Designing a minibinder against a Streptomyces SCP2 sterol-binding domain-containing protein

Target sequence: MDQIANGRIYVAIFSSPEAAEEIFGKLFGILRDDEEFTSRLRKHHMSVRLTQTDPDCRIYISADELVIGSAAPEQATITIRMSSDTAHALWLGKLMMPTAIATRKVRIQGKVARVLDLVPILRPAFDRYPDIAKQAGLPV

Starting binder, 71 residues: DEEEEEELSEEQLAFFKEVVELAEKYAEKYSKRNKDPGRVEDKFNFFAALVADGRFKNYDEARKAAKEFFQ

Folding the sequences together gives this model.
Amino acid sequence: MDQIANGRIYVAIFSSPEAAEEIFGKLFGILRDDEEFTSRLRKHHMSVRLTQTDPDCRIYISADELVIGSAAPEQATITIRMSSDTAHALWLGKLMMPTAIATRKVRIQGKVARVLDLVPILRPAFDRYPDIAKQAGLPV
Amino acid sequence: DEEEEEELSEEQLAFFKEVVELAEKYAEKYSKRNKDPGRVEDKFNFFAALVADGRFKNYDEARKAAKEFFQ
Repeated sequence: MDQIANGRIYVAIFSSPEAAEEIFGKLFGILRDDEEFTSRLRKHHMSVRLTQTDPDCRIYISADELVIGSAAPEQATITIRMSSDTAHALWLGKLMMPTAIATRKVRIQGKVARVLDLVPILRPAFDRYPDIAKQAGLPV
Repeated sequence: DEEEEEELSEEQLAFFKEVVELAEKYAEKYSKRNKDPGRVEDKFNFFAALVADGRFKNYDEARKAAKEFFQ
């Protein structure tokens, strides 16, 4: 939601749910295709449902599938909620996951330690996100 | 293993928050000595996972561990 503070106009980072879905679909597609990531999910029988808001972006990823949007399964071993702006900050490395959890910008249903254990193997996506976001016209 | 997955309780989250804030400061110092930001991030996430997993029984135990881990 846009608002004005101190004479500045705050513009939403993502222009629409569809823009967020395209950007994060591309990003999570990198993880789906990454053997280390998918092997980790398979080994631990993990699935992740990520619900992003403002704008909405619903993501489900397991070892065997990636589903974006309203068709994304709601049930998973780990459910994560955050704003799309928080997701943007995390993937840019401007916000660290432990800090995001501690400040409630990221809320997790499921075993938090499992989520934190995944972050180090997300490097293929971390390496690509700044360029993906830049190409989409987002602030980096 | 049990079917249910546990969230952090409010008490556990408050503890996590205090230890993570301390660990963040140690991670910053580590970052200044090392030029690999990916390594700092990996260490920070690993330590936070230990905290979330209940590895430390109290703040003093966690503080000592953080100081050693990030030296």

The site is a mostly helical patch of the target. M96, P98, I101, A102, V112, A113, L116, V119, P120 and F126 provide nonpolar surface, interspersed with polar T99 and charged R104, K111, D117, R123 and D127. The binder meets it with helix 1, helix 2 and the end of an acidic N-terminal loop. All structures and binding outcomes here are computed, and none has been measured experimentally.

Round 1. Versus the running best, here the starting design, G38H is predicted to bind better. Binder G38, in helix 2, only grazes target R123, whereas histidine lies against that arginine and hydrogen-bonds to it. The gain plausibly comes from putting a flat, polar side chain where there was none, and replacing a glycine may also steady the helix. G38H is carried forward.

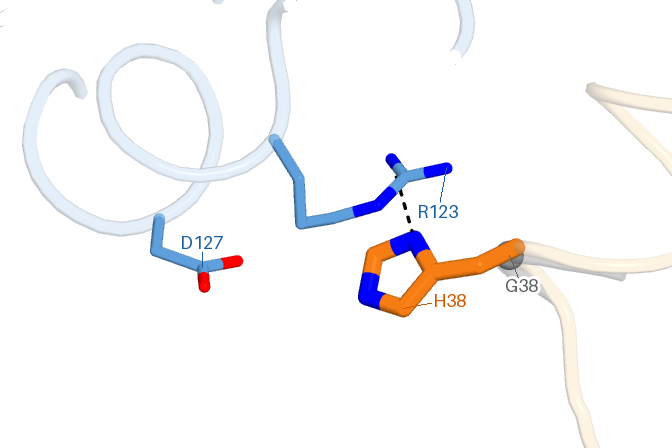
G38H near target R123 and D127, with the old side chain in gray, the new one in orange and target residues in blue. These views use one predicted model apiece and draw its polar contacts as dashes; the description keeps to bonds found in a majority of the models.

Round 2. L13E is likely neutral for binding relative to the running best. In helix 1, the binder's leucine rests on target I101 and R104. Glutamate gives up that packing for a salt bridge to R104, while binder E10 loses its own bridge to R104 and binder F16 loses contact with target P98. The new ion pair seems only to offset these losses, and L13 stays.

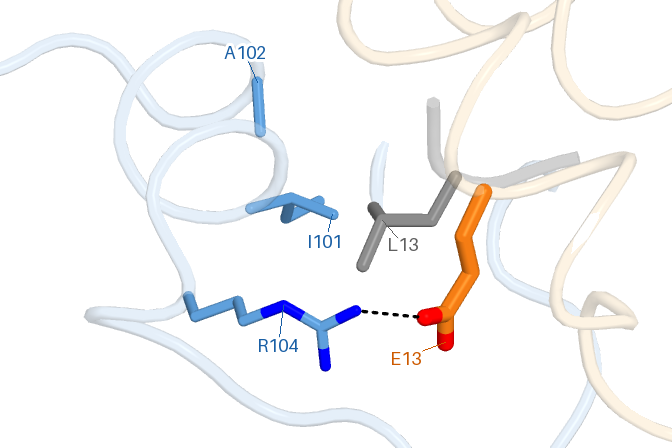
L13E with target I101, A102 and R104.

Round 3. From what the model says, E41R likely enhances binding. Binder E41, in helix 2, touches target M96 and forms a salt bridge with R123. Arginine keeps M96 and reaches V119 and F126, at the price of a positive charge near R123. Binder H38 switches its hydrogen bond from R123 to target D127, binder D53 pairs with target K111, and binder E6 gains a backbone hydrogen bond to K111. Target R104 loses its bridge to binder E10 and its packing with L13. I infer that the long side chain's extra nonpolar contact, together with these rearrangements, outweighs the repulsion. E41R joins the running best.

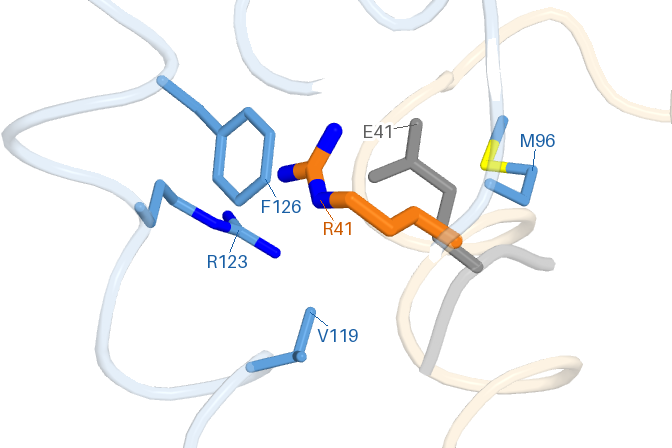
E41R with target M96, V119, R123 and F126.

Round 4. With E2Y, E7D and E24D installed, the binder is predicted to be far inferior. Beforehand, binder E2 has no lasting target contact, E7 in the same loop brushes target I108, Q109 and G110, and E24 in helix 1 touches and hydrogen-bonds to target T99. The variant cannot be placed reliably on the target, so there are no new contacts to read and no way to blame a single replacement. All three are dropped.

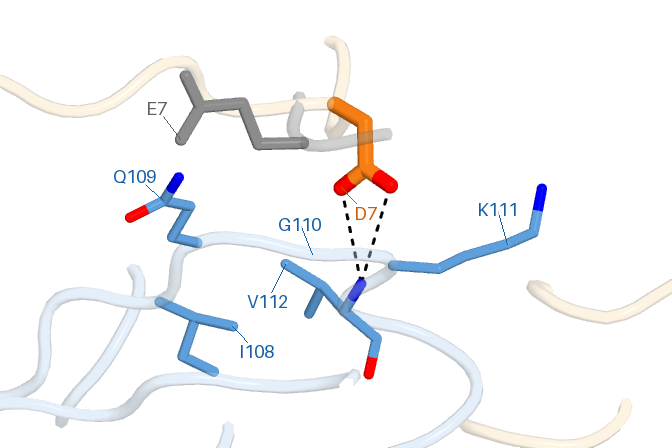
E7D with target I108, Q109, G110, K111 and V112.

Round 5. Versus the running best, E2N is predicted to bind equally well. Neither glutamate nor asparagine at the tip of the binder's loop settles on the target, so this charge appears dispensable. The backbone hydrogen bond from binder E6 to target K111 disappears at no evident cost. E2 is retained.

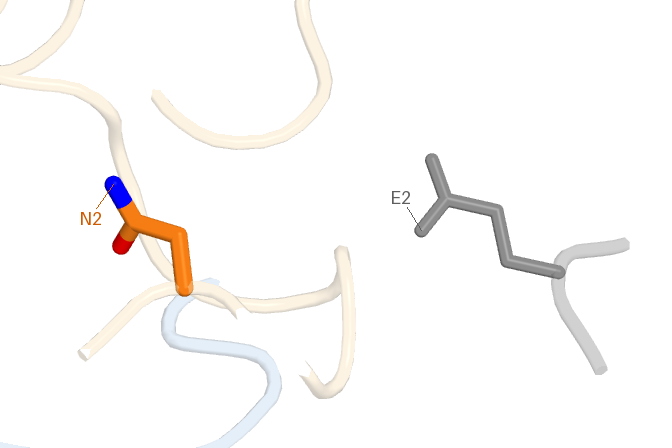
E2N, with the old binder laid onto the new pose and no target residue near enough to draw.

Round 6. F16G is likely to be severely detrimental to binding. Binder F16 projects from helix 1 onto target P98, I101, A102 and L116, in the middle of the nonpolar patch. With glycine, no dependable bound arrangement emerges. Removing the ring presumably leaves that surface uncovered, and glycine may weaken the helix as well. F16 stays.

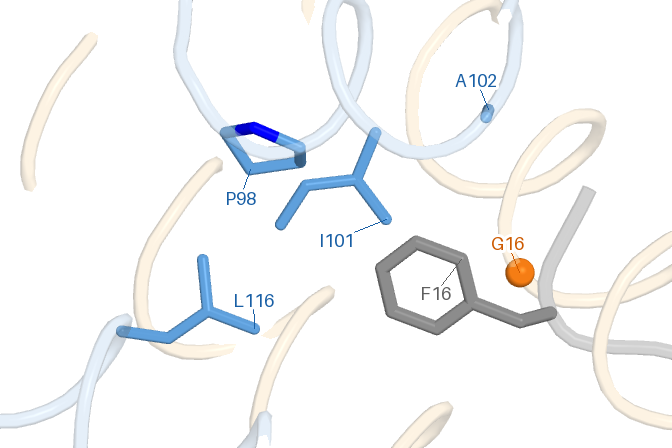
F16G, with the variant laid onto the earlier design's pose, beside target P98, I101, A102 and L116.

Round 7. From what the model says, E4D likely has no effect on binding. This binder loop position makes no persistent target contact with either acid, so shortening it changes little. Elsewhere, binder L13 regains its packing on target R104, and the backbone bond between binder E6 and target K111 is lost. The running best is unchanged.

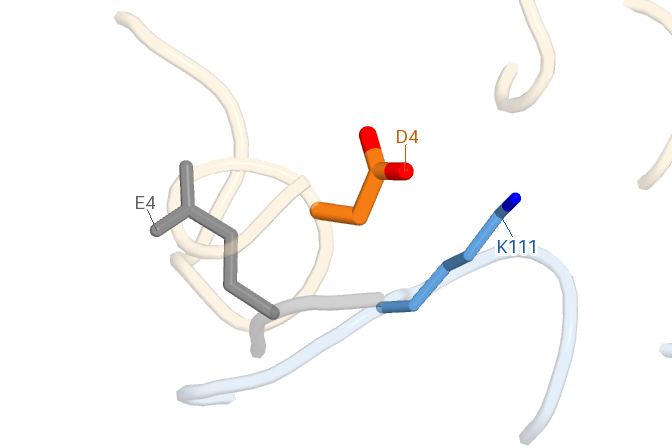
E4D near target K111, with the old binder laid onto the new pose.

Round 8. With E24R installed, the binder is expected to be equivalent. The helix 1 glutamate packs against target T99 and hydrogen-bonds to it, while arginine makes only glancing contact. Since the position tolerates both charge reversal and loss of the bond, losing that bond alone is an unlikely explanation for round 4. E24 is kept.

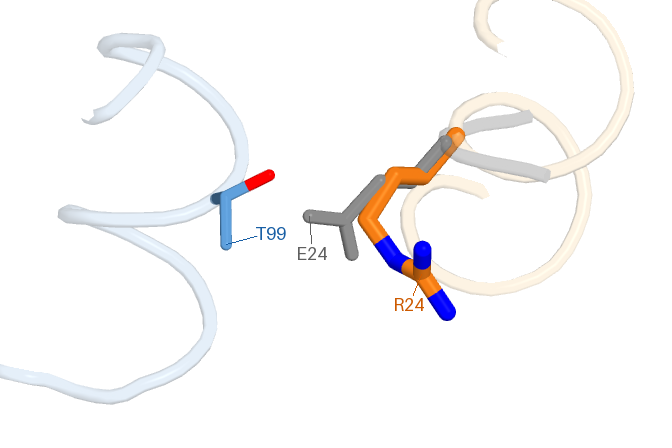
E24R with target T99.

Round 9. Versus the running best, E2D is predicted to bind just as well. Like glutamate and asparagine, aspartate at this binder loop position finds no stable partner on the target. The backbone bond from binder E6 to target K111 again vanishes without penalty, suggesting that it contributes little. The replacement is not adopted.

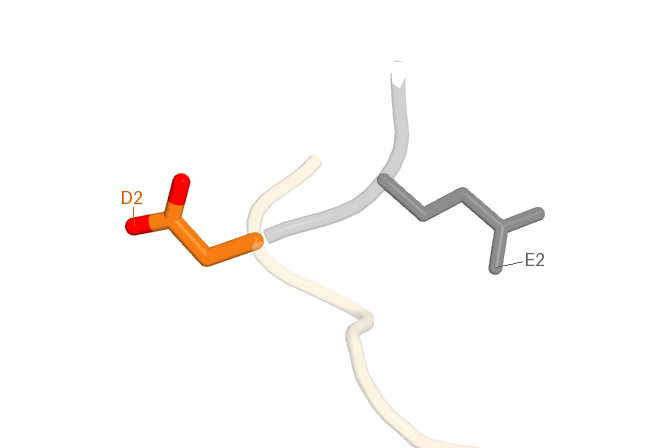
E2D, with the old binder laid onto the new pose and no target residue within drawing range.

Round 10. N45T is likely neutral for binding relative to the running best. Binder N45, in helix 2, sits on target P98 and V119. Threonine, whose methyl group suits such a surface, keeps both and adds L116. Binder E10 and L13 recover their contacts with target R104, but packing is lost between binder E24 and target T99, A48 and target L116, and A49 and target A113. Contact seems to be redistributed with no net benefit, and N45 remains.

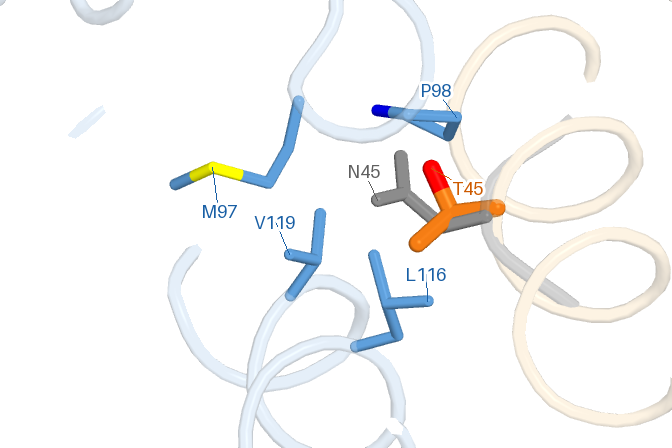
N45T with target M97, P98, L116 and V119.

Round 11. From what the model says, E4D, E7D and L13F together likely enhance binding. Binder position 4 still has no steady partner. At loop position 7, glutamate only skims target I108, Q109 and G110, but aspartate nestles against K111 and V112, forming a salt bridge with the lysine and a hydrogen bond to the valine backbone. In helix 1, L13 by now scarcely reaches target I101 and R104, while phenylalanine covers both and A102. Binder E6 and D53 lose their bonds to target K111, and binder F16 loses target P98.

A short acid that secures the loop and a broad ring that covers nonpolar surface are both reasonable sources of the gain. E4D was neutral alone, which points toward E7D or L13F, but neither is isolated. E7D also featured in round 4, so its presence does not always disrupt the predicted complex. All three replacements are carried forward.

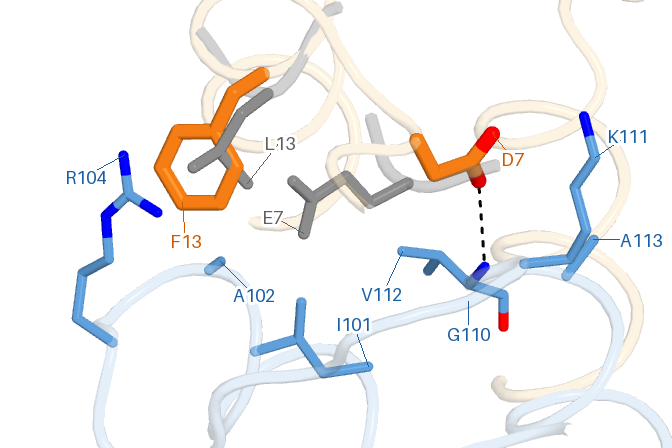
E7D and L13F with target I101, A102, R104, G110, K111, V112 and A113.

Round 12. With E5F installed, the binder is expected to be equivalent to the new running best. In the binder's loop, E5 just brushes target G110, and phenylalanine leans on Q109 instead. Nearby, binder D7 loses its salt bridge to target K111 and its packing on V112. A ring against a polar side chain probably offers only enough to balance that, and E5 stays.

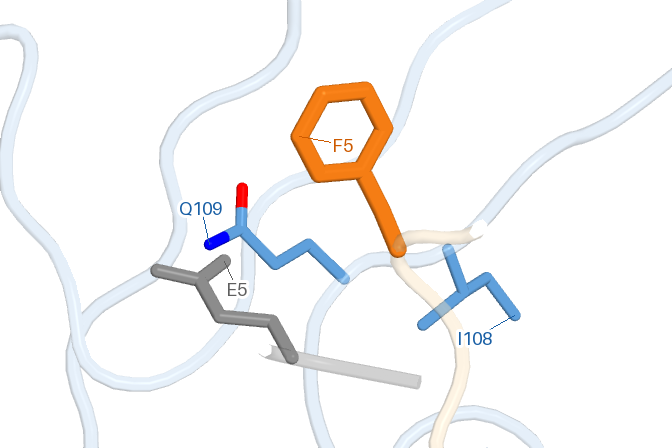
E5F with target I108 and Q109, the old binder laid onto the new pose.

Round 13. Versus the running best, D53K is predicted to bind equally well. Binder D53, in helix 2, touches target A113. Lysine preserves this and adds a salt bridge to target D117, while binder H38 regains a hydrogen bond to target R123. These additions bring no evident advantage, perhaps because surface polar pairs must compete with water. D53 is retained.

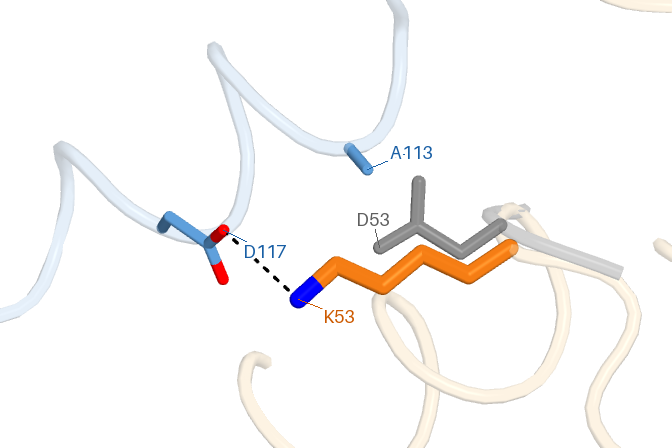
D53K with target A113 and D117.

Round 14. D42N is likely neutral for binding relative to the running best. The binder's helix 2 aspartate packs against target P120 and forms a salt bridge with R123. Asparagine, similar in shape but uncharged, keeps only the packing, and binder N45 picks up target L116. The charge therefore looks dispensable here, though D42 remains in the design.

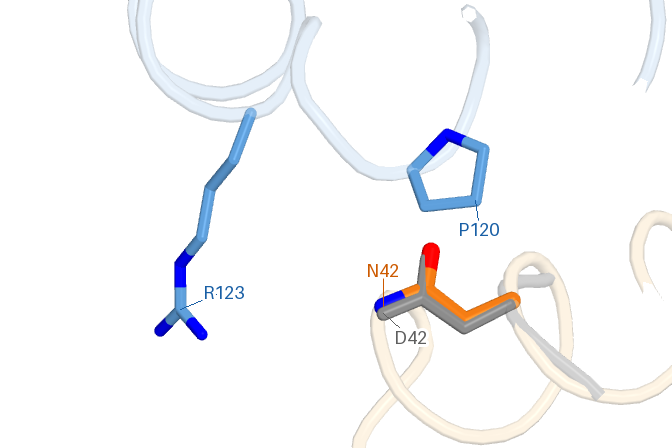
D42N with target P120 and R123.

Round 15. From what the model says, E6G likely leaves binding unchanged. Binder E6 now has no consistent target contact, whereas glycine makes a backbone-to-backbone hydrogen bond with target I108. Binder D4 gains a hydrogen bond to target R104 involving the backbone, and binder E5 forms a salt bridge with R104 and packs on R107. In exchange, binder D7 loses its K111 bridge and V112 packing, and binder A49 loses target L116. The more flexible loop apparently finds another arrangement of similar value. E6G is not adopted.

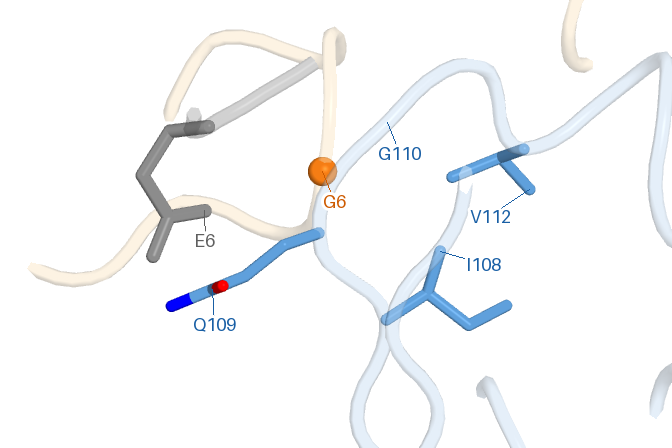
E6G with target I108, Q109, G110 and V112.

Round 16. With E5H installed, the binder is expected to perform about the same. As with phenylalanine, this binder loop position exchanges a faint touch on target G110 for packing on Q109, and binder D7 loses its bridge to target K111. Both rings seem to trade one peripheral contact for another, so E5 stays.

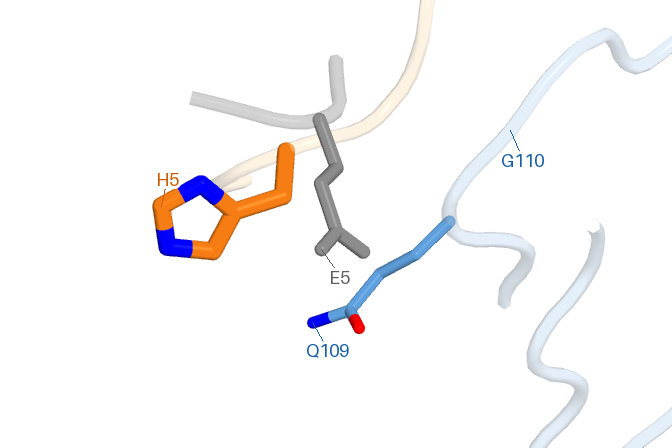
E5H with target Q109 and G110.

Round 17. Versus the running best, the combination of E6G, A48M and L50Q is predicted to bind equally well. Glycine again gives the binder's loop a backbone bond to target I108, with the same new contacts from D4 and E5 to target R104 and R107. In helix 2, binder A48 touches target P98 and L116, but the larger methionine keeps only P98. Binder position 50 stays off the target as either leucine or glutamine. Packing is also lost between binder D7 and target V112, F16 and target A102, and E24 and target T99. The added bulk at 48 appears to buy no extra coverage, although its own effect is not isolated. None of these replacements is kept.

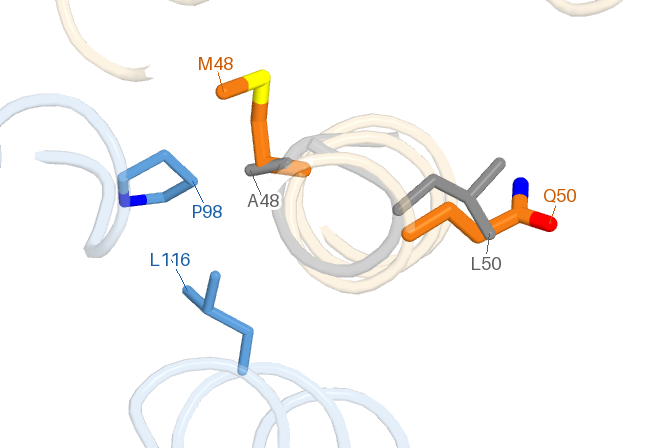
A48M and L50Q with target P98 and L116.

The best design overall is the one from round 11, carrying E4D, E7D, L13F, G38H and E41R. It has a confidently modelled interface and is predicted to bind far better than the starting design.

Final sequence: DEEDEEDLSEEQFAFFKEVVELAEKYAEKYSKRNKDPHRVRDKFNFFAALVADGRFKNYDEARKAAKEFFQ

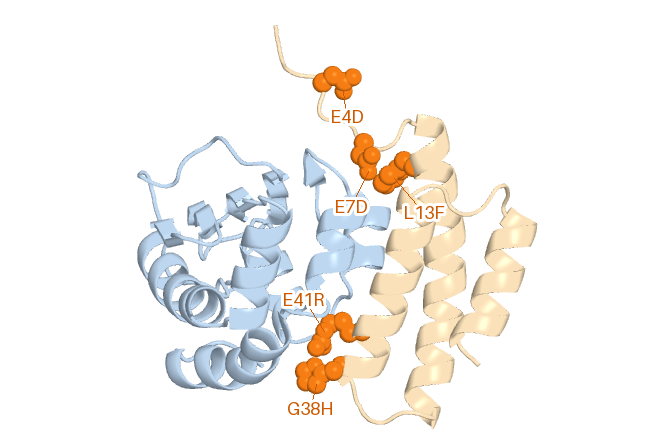
The whole final complex, with the target in pale blue, the binder in pale orange and the side chains that differ from the start as orange spheres.

What the predictions favor against this target is, above all, coverage of its nonpolar surface. Helix 1 should keep a large hydrophobic side chain at binder position 16, where phenylalanine covers target I101, A102 and L116, with V20 alongside on P98 and A102. In helix 2, binder F44 covers target M96 and P98, asparagine or threonine serves at 45, and small alanines at 48, 49 and 52 sit close against target P98, V112, A113 and L116. The model also favors histidine over glycine at binder position 38, beside target R123 and D127, and the long arginine at 41, reaching target M96, V119 and F126. Binder F13 on target I101, A102 and R104 and binder D7 at target K111 and V112 are favored as part of a set, with their separate shares unknown.

The predictions argue against stripping the side chain from binder position 16, and against combining E2Y, E7D and E24D. They give little reason to chase salt bridges for their own sake, since gaining one at binder position 13 or 53, or losing one at 42, leaves predicted binding about the same. Single replacements at loop positions 2, 4, 5 and 6 likewise bring no predicted gain, even when they create new contacts.